User: The target is the type II toxin-antitoxin system RelE/ParE family toxin from Roseospira navarrensis, and the binder is a nanobody. Each chain is numbered sequentially.
Target sequence: MRGRGRSRRSPVAESALRWASPALKALKAMPNPVRETVSFALVQARMGLTHLKAKPMKGLGPGVFEVALTHKGDAYRLIYTTRVEGVVFVAHCFVKKSTSGIKTPKHIIDAAEQRLKNF
Starting binder sequence, the first parent sequence: EVQLVESGGGLVQAGGSLRLSCAASGRTYSIYYVGWFRQAPGKERTFVARINWIIGTTYYADSVKGRFTISRDNAKNTVYLQMNSLKPEDTAIYYCAALQVNYSGGYTIYWGQGTQVTVSS

Predicted structure:
């Protein structure tokens, strides 16, 4: 109840979800099971939780995570950060061809870094 | 704790249109879907449409595909159901529902109060 005091939003209730425009466009073009899993992971991130398929992403600084899942042989990735309190920012979403091995290609990492800097 | 307030119901002639609104407040960051259900007199509540709160993808019951459009205004935390080419069979109480992700990994469903839609011949 908020009668006379300052209205306080819980950190979870105040988490905004922000997108690099290309990331949202890319996600909307992905298969439905990928989109559903990623969207659930993002809801959990806004709640202060970490989805089972989300792992810290080394090399991009603290508070950066990669959601990784496979659908019909293709690897799908979404990169987001929680480093700004009250914000979940989605920096990149992409498909990684099955022949690429387990590491994210450098040009993808570079694009995510650019978007994180402009955030 | 999500609160839902519906509006926009009323009486309309067959072939007409109505736009329903559902304003969400409270812990909206944990909503996964918002959707519409309807209940005709003497019948069970049935699914109409839903929208993914995060990415905006939509799903429709077969009976309304091509006639109804669900959408979301992110700035207003409001979901709309645009109902075109209305038929007497669309007469029902329309309920907004929100599917909230809970901390145990399951879901909680919140319901609005319902708004009456009546389509006359």
């Amino acid at each position: 109840m908020r009668g006379r005091g300052r209205s306080r939003r819980s950190p979870v209730a105040e988490s905004a979800l922000r997108w690099a425009s290309p990331a949202l466009k890319a996600l909307k073009a992905m298969p439905n099971p990928v989109r559903e899993t990623v969207s659930f992971a993002l809801v959990q991130a806004r709640m202060g939780l970490t989805h089972l398929k989300a792992k810290p992403m080394k090399g991009l600084g603290p508070g950066v995570f990669e959601v990784a899942l496979t659908h019909k042989g293709d690897a799908y990735r979404l990169i987001y950060t929680t480093r700004v309190e009250g914000v979940v920012f989605v920096a990149h979403c992409f498909v990684k061809k099955s022949t690429s091995g387990i590491k994210t290609p450098k040009h993808i990492i570079d694009a995510a870094e650019q978007r994180l800097k402009n955030f | 704790e999500v609160q839902l307030v519906e509006s926009g119901g009323g009486l309309v002639q067959a072939g007409g249109s109505l736009r329903l609104s559902c304003a969400a407040s409270g812990r909206t960051y944990s909503i996964y879907y918002v959707g519409w259900f309807r209940q005709a007199p003497g019948k069970e509540r049935t699914f109409v449409a839903r929208i993914n709160w995060i990415i905006g993808t939509t799903y429709y019951a077969d009976s309304v595909k091509g006639r109804f459009t669900i959408s979301r205004d992110n700035a207003k935390n409001t979901v709309y159901l645009q109902m075109n080419s209305l038929k007497p069979e669309d007469t029902a109480i329309y309920y907004c529902a929100a599917l909230q992700v809970n901390y145990s990994g399951g879901y909680t469903i919140y319901w609005g109060q319902g708004t009456q839609v009546t389509v006359s011949s």
Every structure here, and every gain, loss or tie in binding, is a computed estimate, not a measurement.
What's the predicted binding verdict on V101Y with Y103W? Both sit in CDR3, the third binding loop. Val101 rests against the target's Phe40, Val43 and Met47, and Tyr103 against Met47 and Leu49.

Advisor: Unfavorable: much weaker binding is predicted, so the parent sequence stays. Neither new side chain can be placed reliably, so there are no new contacts to read. The added bulk may be hard to fit here.

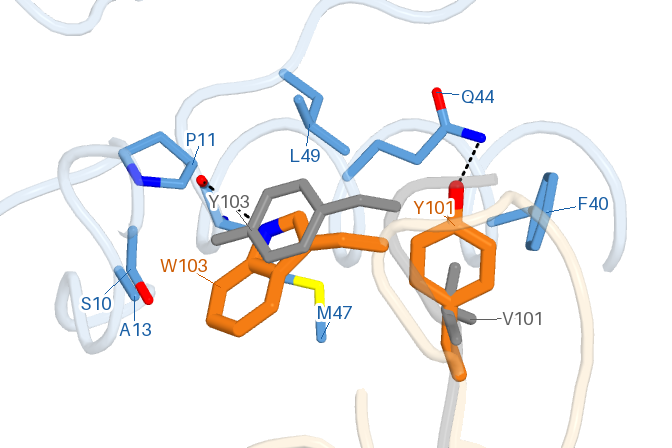
Y103W and V101Y near target residues Phe40, Gln44, Met47 and Leu49, with the old side chains gray, the new ones orange and the target blue. The close-ups each come from a single predicted structure, whose polar contacts are dashed; the text follows the consensus of the predictions, so the two can differ.

User: Can I order N52L plus I55Q without a predicted loss of binding? In CDR2, Asn52 hydrogen-bonds to the target's Ser39, while Ile55 nestles among Trp19, Leu27, Arg35 and Ser39.

Advisor: No, binding is predicted to drop, and the parent sequence is kept. The new contacts can't be modelled with confidence. Leucine cannot make asparagine's hydrogen bond, and glutamine is a polar choice beside Trp19 and Leu27, which probably hurts.

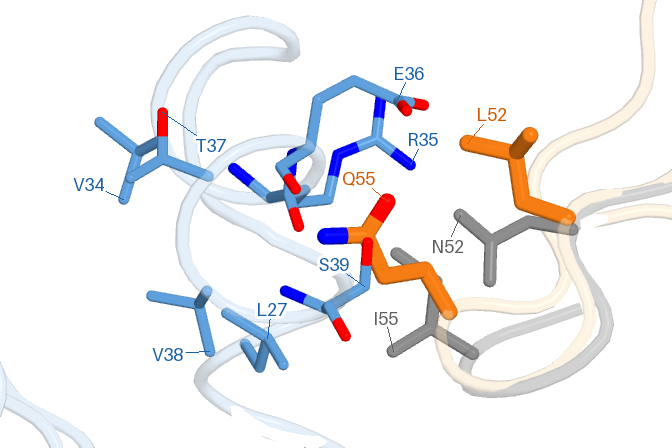
I55Q and N52L, laid onto the earlier design's pose, near target residues Leu27, Arg35, Glu36 and Ser39.

User: Thinking about S30T, Q100R and Y103S for the binder. Worth it? Ser30, in CDR1, leans on the target's Met47. Gln100 has no lasting contact, and Tyr103 covers Met47 and Leu49.

Advisor: Probably, yes: a gain in binding is predicted, and this triple becomes the new parent sequence. Thr30 keeps Met47, Arg100 still has no steady partner, and Ser103 only grazes Leu49. Elsewhere, Ile55 and Thr57 reach Lys28, and Gly105's backbone hydrogen-bonds to Gln44, but Tyr32 and Tyr33 lose their hydrogen bonds to Glu36. These mixed contacts don't clearly explain the gain, nor show which replacement matters.

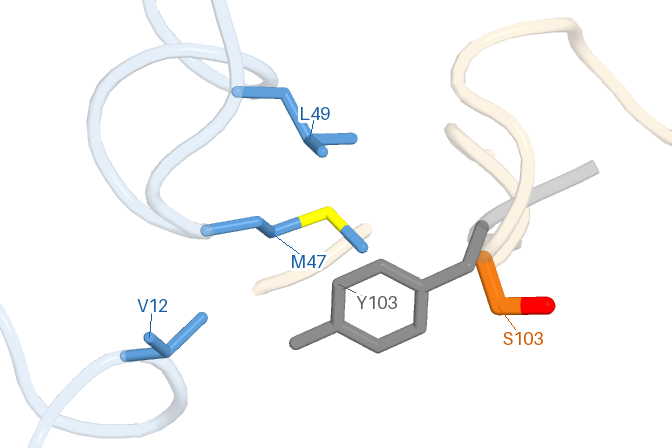
Y103S near target residues Val12, Met47 and Leu49.

User: Do I54L and V101P make the predicted complex less stable? Ile54, in CDR2, now touches the target's Ser39 and Val43. Val101 touches Phe40, Val43, Gln44 and Met47.

Advisor: No, the association is predicted to become much more stable, and the pair joins the parent sequence. The binder shifts on the target. Leu54 reaches Leu17 and Ser39, and Pro101 keeps Phe40 and Val43. Tyr29 trades Met47 for Ser15 and Arg46, and Tyr32 regains a hydrogen bond to Glu36's backbone, though Ile55 leaves Trp19 and Leu24. Proline's rigidity may steady the loop, but the two replacements aren't separated.

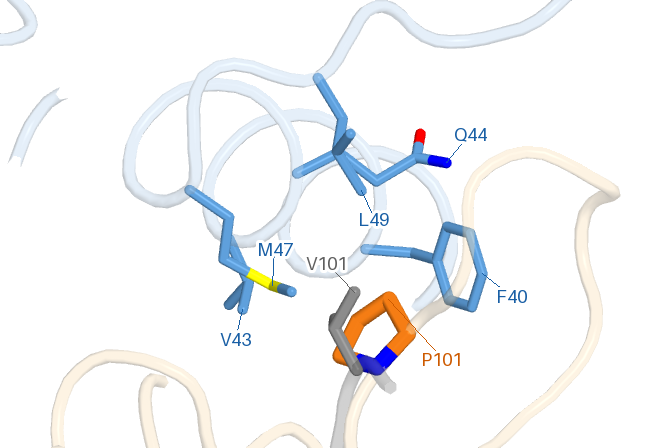
V101P near target residues Phe40, Val43, Gln44, Met47 and Leu49.

User: Does predicted binding get worse or better with Y29Q and T57Y? Tyr29, in CDR1, lies along the target's Ala13, Glu14, Ser15 and Arg46. Thr57, in CDR2, touches Asn32 and hydrogen-bonds to Glu36.

Advisor: Much worse, most likely, so the parent sequence stands. Gln29 does hydrogen-bond to Arg46 through its side chain, and to Glu14 and Arg46 through its backbone. Tyr57 moves to Arg35, giving up the Glu36 bond, and Asn102's backbone loses its bond to Gln44. Losing the aromatic ring at 29 may cost more than the new hydrogen bonds return.

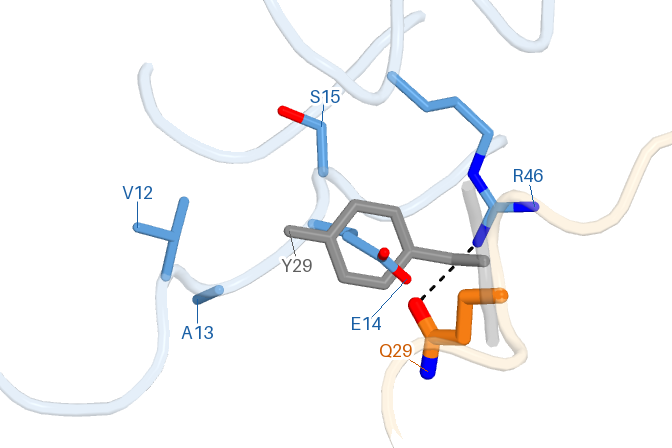
Y29Q near target residues Ala13, Glu14, Ser15 and Arg46.

User: Rate N52D with G106W: is it predicted to help, hurt or do nothing? Asn52 still hydrogen-bonds to the target's Ser39, and Gly106, in CDR3, just brushes Phe40.

Advisor: Hurts, by a large predicted margin. The parent sequence is unchanged, and neither new residue settles into a dependable position. A big tryptophan where there was no side chain at all may simply not fit.

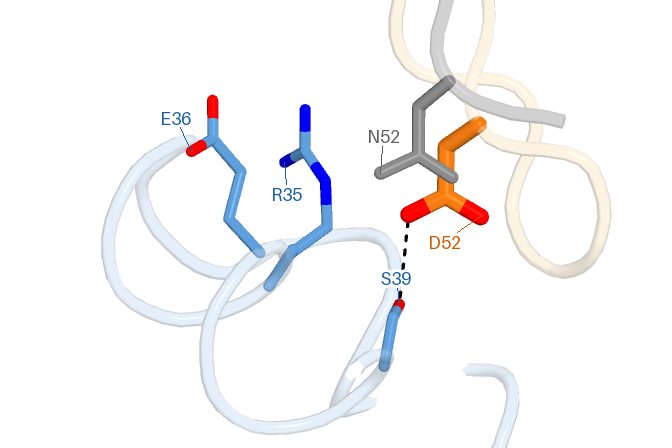
N52D near target residues Arg35, Glu36 and Ser39.

User: What's the predicted verdict on L54I and S103F? Leu54 sits on the target's Leu17 and Ser39, and Ser103 on Leu49.

Advisor: Unfavorable: much weaker binding is expected, and the parent sequence holds. The modelled placement is too uncertain to interpret. Isoleucine is as greasy as leucine but branched differently, so shape may matter at 54, or phenylalanine's bulk at 103.

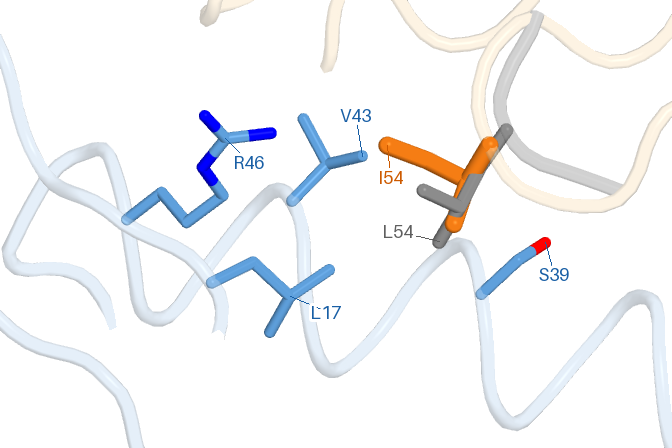
L54I near target residues Leu17, Ser39, Val43 and Arg46.

User: Can I order T57Q and P101M without a predicted loss? Thr57 touches the target's Asn32 and hydrogen-bonds to Glu36, while Pro101 rests on Phe40 and Val43.

Advisor: No, binding is predicted to fall sharply, and the parent sequence remains. No trustworthy contacts emerge for either residue. Methionine is long and flexible where proline is compact and rigid, which may be part of the cost.

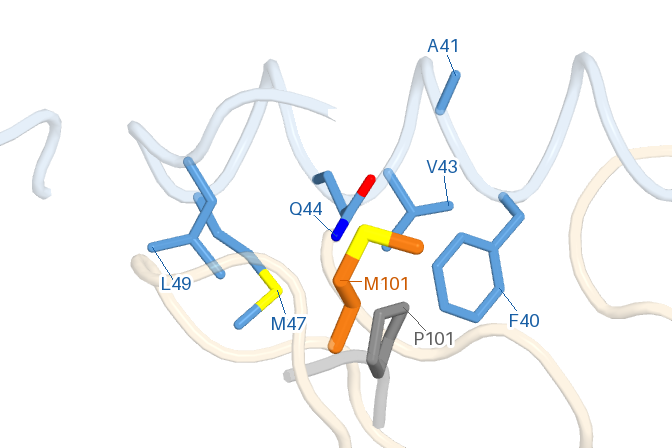
P101M, laid onto the earlier design's pose, near target residues Phe40, Val43, Gln44 and Met47.

User: Thinking about T30S and S103F. Worth it? Thr30 leans on the target's Met47, and Ser103 on Leu49.

Advisor: Probably not: weaker binding is predicted, and the parent sequence stays. Both new residues keep those contacts. Tyr29 swaps Ser15 for Met47, and Asn52 gains a hydrogen bond to Glu36, but Tyr32 leaves Glu36 and Asn102's backbone loses Gln44. These changes don't clearly explain the drop.

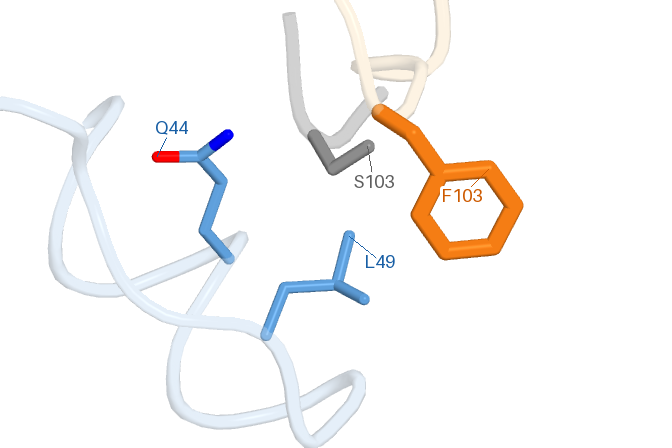
S103F near target residues Gln44 and Leu49.

User: Do Y32E and S103G make the predicted association less stable? Tyr32, in CDR1, hydrogen-bonds to the backbone of the target's Glu36 and touches Glu36, Ser39 and Phe40. Ser103 meets Leu49.

Advisor: Yes, much less stable by prediction, so the parent sequence is retained. The new residues' positions are unresolved. A glutamate placed near the target's own Glu36 likely brings repulsion.

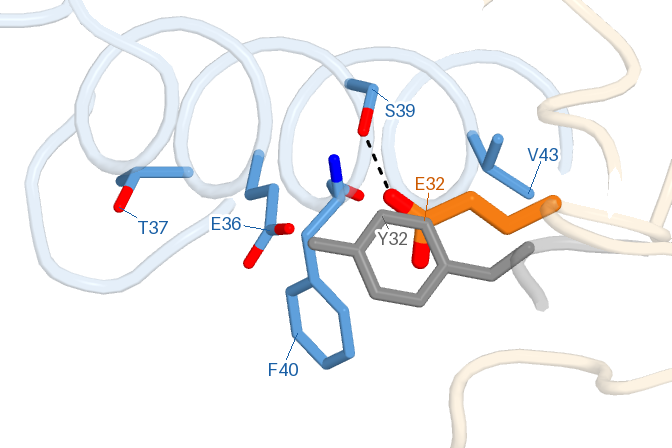
Y32E near target residues Glu36, Ser39, Phe40 and Val43.

User: Is predicted binding worse or better with R27I, N52Q and R100N? Arg27, in CDR1, skims the target's Val12. Asn52 hydrogen-bonds to Ser39, and Arg100 now lies on Met47.

Advisor: Much worse, most likely, and the parent sequence is kept. The model offers no firm contacts for the three. Glutamine has asparagine's chemistry on a longer chain, so it may miss the bond to Ser39, but the replacements can't be told apart.

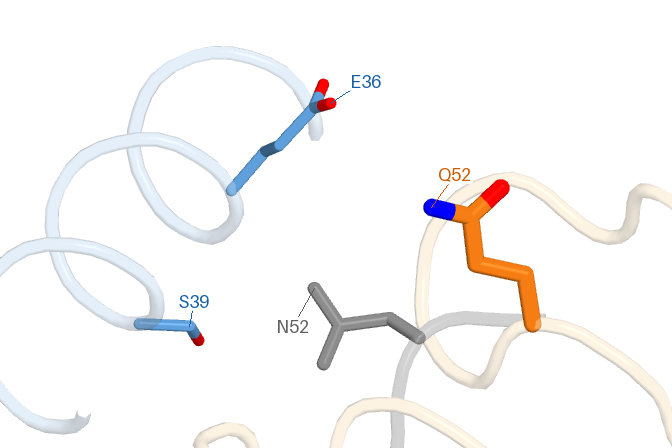
N52Q near target residues Glu36 and Ser39.

User: Rate L54I with S103Y: predicted to help, hurt or stay neutral? Leu54 covers the target's Leu17 and Ser39, and Ser103 touches Leu49.

Advisor: Hurts, again by a large predicted margin, leaving the parent sequence in place. Yet Ile54 touches more than before: Leu17, Trp19, Ser39 and Val43. Tyr103 keeps Leu49, and Pro101 adds Gln44. Against that, Tyr29 leaves Glu14, and Thr57 loses Asn32 and its hydrogen bond to Glu36. The contacts alone don't account for so large a fall.

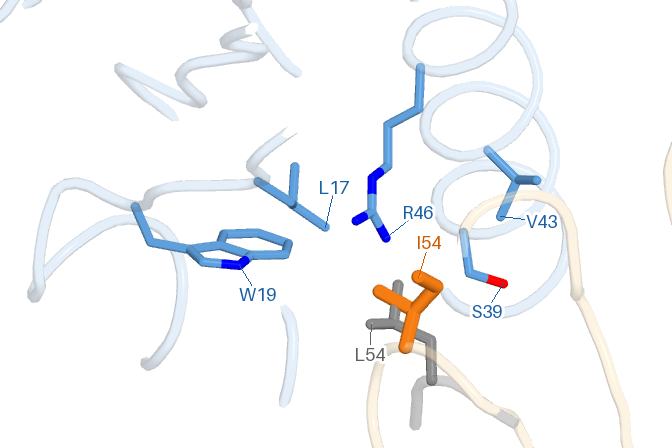
L54I near target residues Leu17, Trp19, Ser39 and Val43.

User: What's the predicted verdict on Y33L and S104R? Tyr33, in CDR1, touches and hydrogen-bonds to the target's Glu36. Ser104, in CDR3, skims Leu52.

Advisor: Favorable: stronger binding is predicted, and the pair enters the parent sequence. Leu33 still lies against Glu36 without the hydrogen bond, and Arg104 still only skims Leu52. The binder's Arg50 now forms a salt bridge with Glu36. Tyr32 gains Val43 but loses its bond to Glu36's backbone, and Tyr29 leaves Ser15 and Arg46. The pairing of opposite charges may outweigh what is lost.

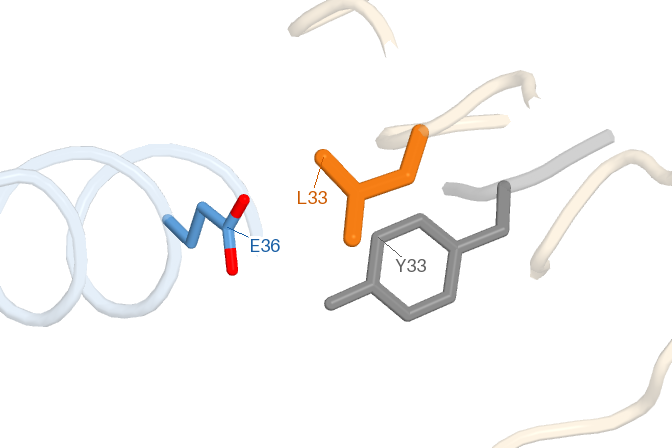
Y33L near target residue Glu36.

User: Can I order R100M and G105L without a predicted loss? Arg100 lies on the target's Met47, and Gly105, in CDR3, grazes Phe40 and Gln44.

Advisor: No, binding is predicted to drop, and the parent sequence stays. Met100 finds no steady contact, while Leu105 reaches Leu52. Tyr29 regains Arg46, Ile55 adds Glu36 and Thr57 adds Asn32, but Tyr32 leaves Val43, and Leu33 and Arg50 lose packing against Glu36. That loosening around Glu36 may matter.

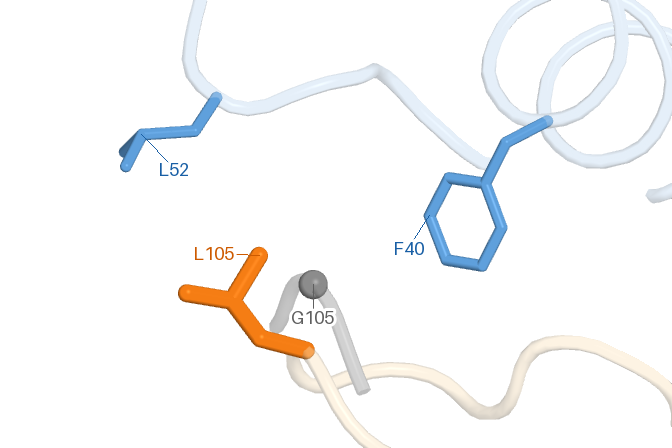
G105L near target residues Phe40 and Leu52.

User: Thinking about Y32D and G106L. Worth it? Tyr32 covers the target's Ser39, Phe40 and Val43, and Gly106 brushes Phe40.

Advisor: Probably not; a large fall in binding is predicted, and the parent sequence is unchanged. The binder shifts. Asp32 holds no steady contact, and Leu106 lands on Trp19. Arg50 loses packing on Glu36, Leu54 leaves Ser39, and Ile55 leaves Lys28. A small charged side chain is likely a poor substitute for an aromatic ring beside Phe40 and Val43.

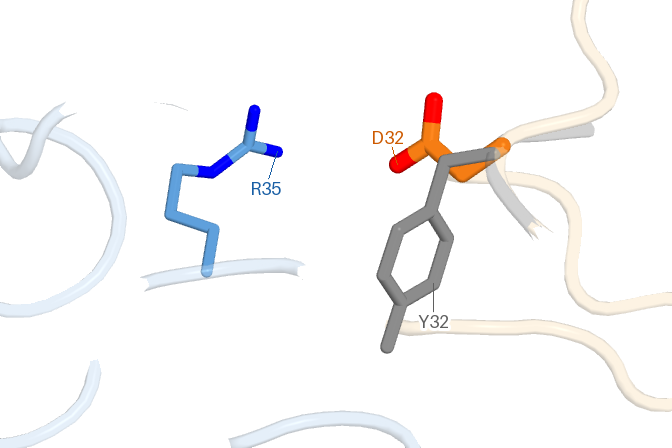
Y32D near target residue Arg35, with the old binder laid onto the new pose.

User: Do T30I and I55Y make the predicted association less stable? Thr30 leans on the target's Met47, and Ile55 is surrounded by Trp19, Leu24, Leu27, Lys28 and Arg35.

Advisor: Yes, much less stable by prediction, so the parent sequence stands. Neither replacement can be positioned convincingly. Tyrosine is bulkier and more polar than isoleucine, which may suit this greasy spot poorly.

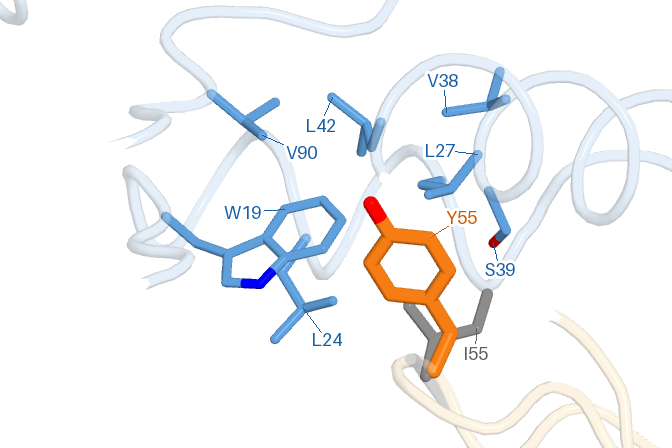
I55Y, laid onto the earlier design's pose, near target residues Trp19, Leu24, Leu27 and Leu42.

User: Is predicted binding worse or better with T30I and G105W? Thr30 touches the target's Met47, and Gly105 grazes Phe40 and Gln44.

Advisor: Worse, most likely, and the parent sequence remains. Ile30 keeps Met47, Trp105 still only grazes Phe40, and Arg104's backbone gains a hydrogen bond to Gln44. Nothing in these contacts explains the decline.

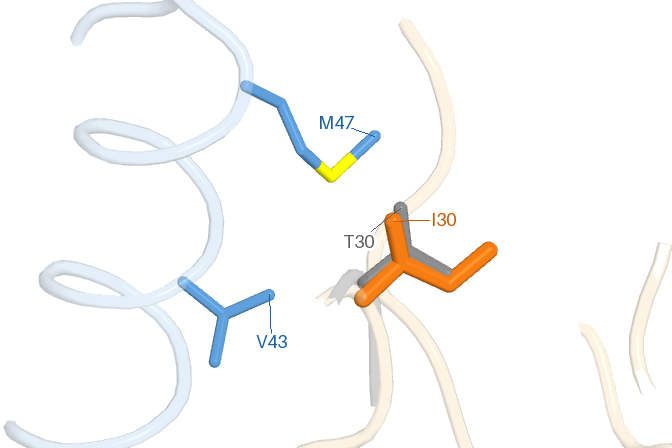
T30I near target residues Val43 and Met47.

User: Rate Y29T with Y59L: predicted to help, hurt or stay neutral? Tyr29 lies on the target's Glu14, and Tyr59, in CDR2, skims Asn32.

Advisor: Hurts, strongly by prediction, and the parent sequence is kept. Thr29 hydrogen-bonds to Glu14, but Leu59 has no steady contact. The binder shifts: Tyr32 bonds to Glu36's backbone, Asn52 reaches Glu36 and Ile55 reaches Ser39, while Tyr32 leaves Val43, and Leu33 and Arg50 lose packing on Glu36. Losing tyrosine's broad aromatic surface at 29 may contribute.

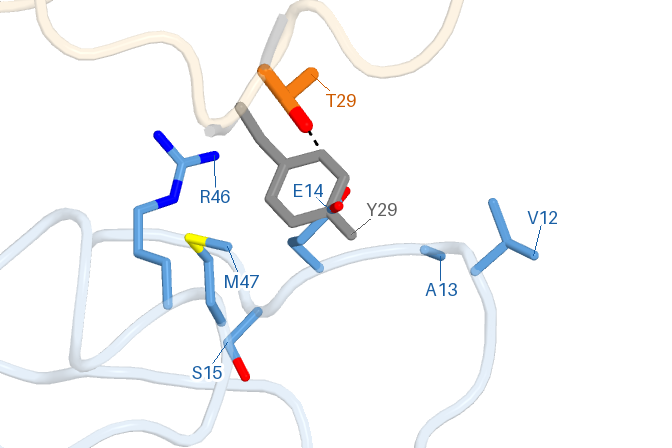
Y29T near target residues Glu14, Ser15, Arg46 and Met47.

User: What's the predicted verdict on T30E and N52R? Thr30 leans on the target's Met47, and Asn52 hydrogen-bonds to Ser39.

Advisor: Unfavorable: much weaker binding is predicted, and the parent sequence stays. The replacements' contacts remain undetermined. Both put a longer, charged side chain where a short, uncharged polar one sat, which may be hard to accommodate.

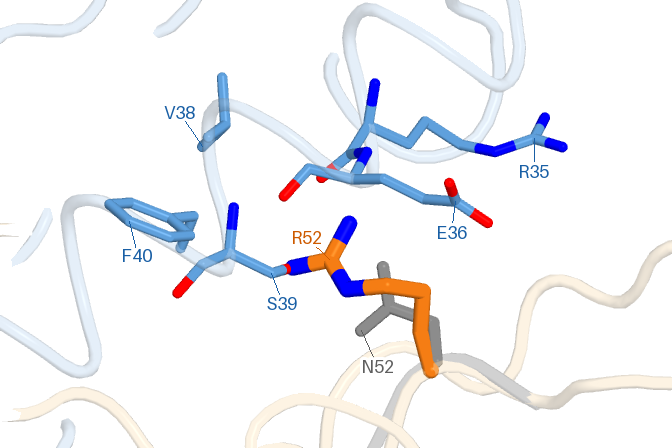
N52R, laid onto the earlier design's pose, near target residues Arg35, Glu36, Ser39 and Phe40.

User: Which design is best overall?

Advisor: The parent sequence as it stands after Y33L and S104R, which also carries S30T, Q100R, Y103S, I54L and V101P. It is predicted to bind far better than the starting design.
Best binder sequence: EVQLVESGGGLVQAGGSLRLSCAASGRTYTIYLVGWFRQAPGKERTFVARINWLIGTTYYADSVKGRFTISRDNAKNTVYLQMNSLKPEDTAIYYCAALRPNSRGGYTIYWGQGTQVTVSS

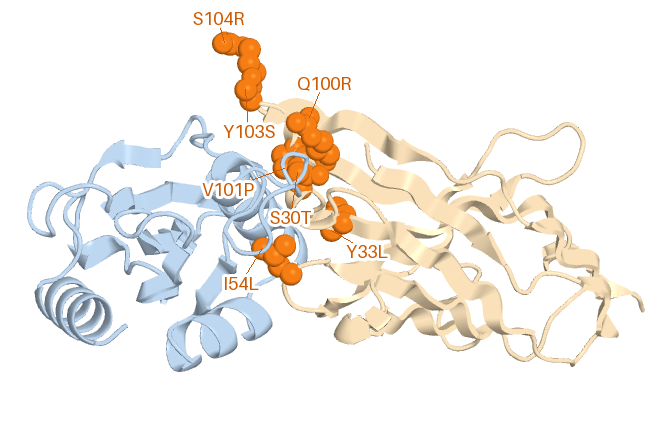
The whole final complex, with the target pale blue, the binder pale orange and the side chains that differ from the start shown as orange spheres.

User: So what does this target want from a binder?

Advisor: The predictions favor a greasy center in CDR2. Leu54 covers the target's Leu17, Leu42 and Val43, and Ile55 sits among Trp19, Leu24 and Leu27. Polar glutamine and bulky tyrosine both appear in losing steps at 55. Isoleucine at 54 loses twice, though never alone.

Beside them, keep Asn52 for its hydrogen bond to Ser39: leucine, aspartate, glutamine and arginine all appear in losing steps. Keep an aromatic at 32 against Phe40 and Val43, and avoid acids there, with Glu36 close by. Arg50 suits that same Glu36 by charge, and Leu33 is compatible with the arrangement. Tyr29, near Glu14, also looks worth keeping, since glutamine and threonine both accompany large losses.

In CDR3, the predictions favor compact Pro101 against Phe40, Val43 and Met47, over tyrosine or methionine. Ser103 beside Leu49 is in the best design, and steps with phenylalanine, tyrosine or glycine there lose. Avoid filling Gly105 or Gly106 with large side chains. Thr30, Thr57 and Arg100 are best left alone too, on weaker evidence.

The doubt is shared by all these lessons: every step combined replacements, so no position's effect is isolated, and only an experiment could show whether the design binds.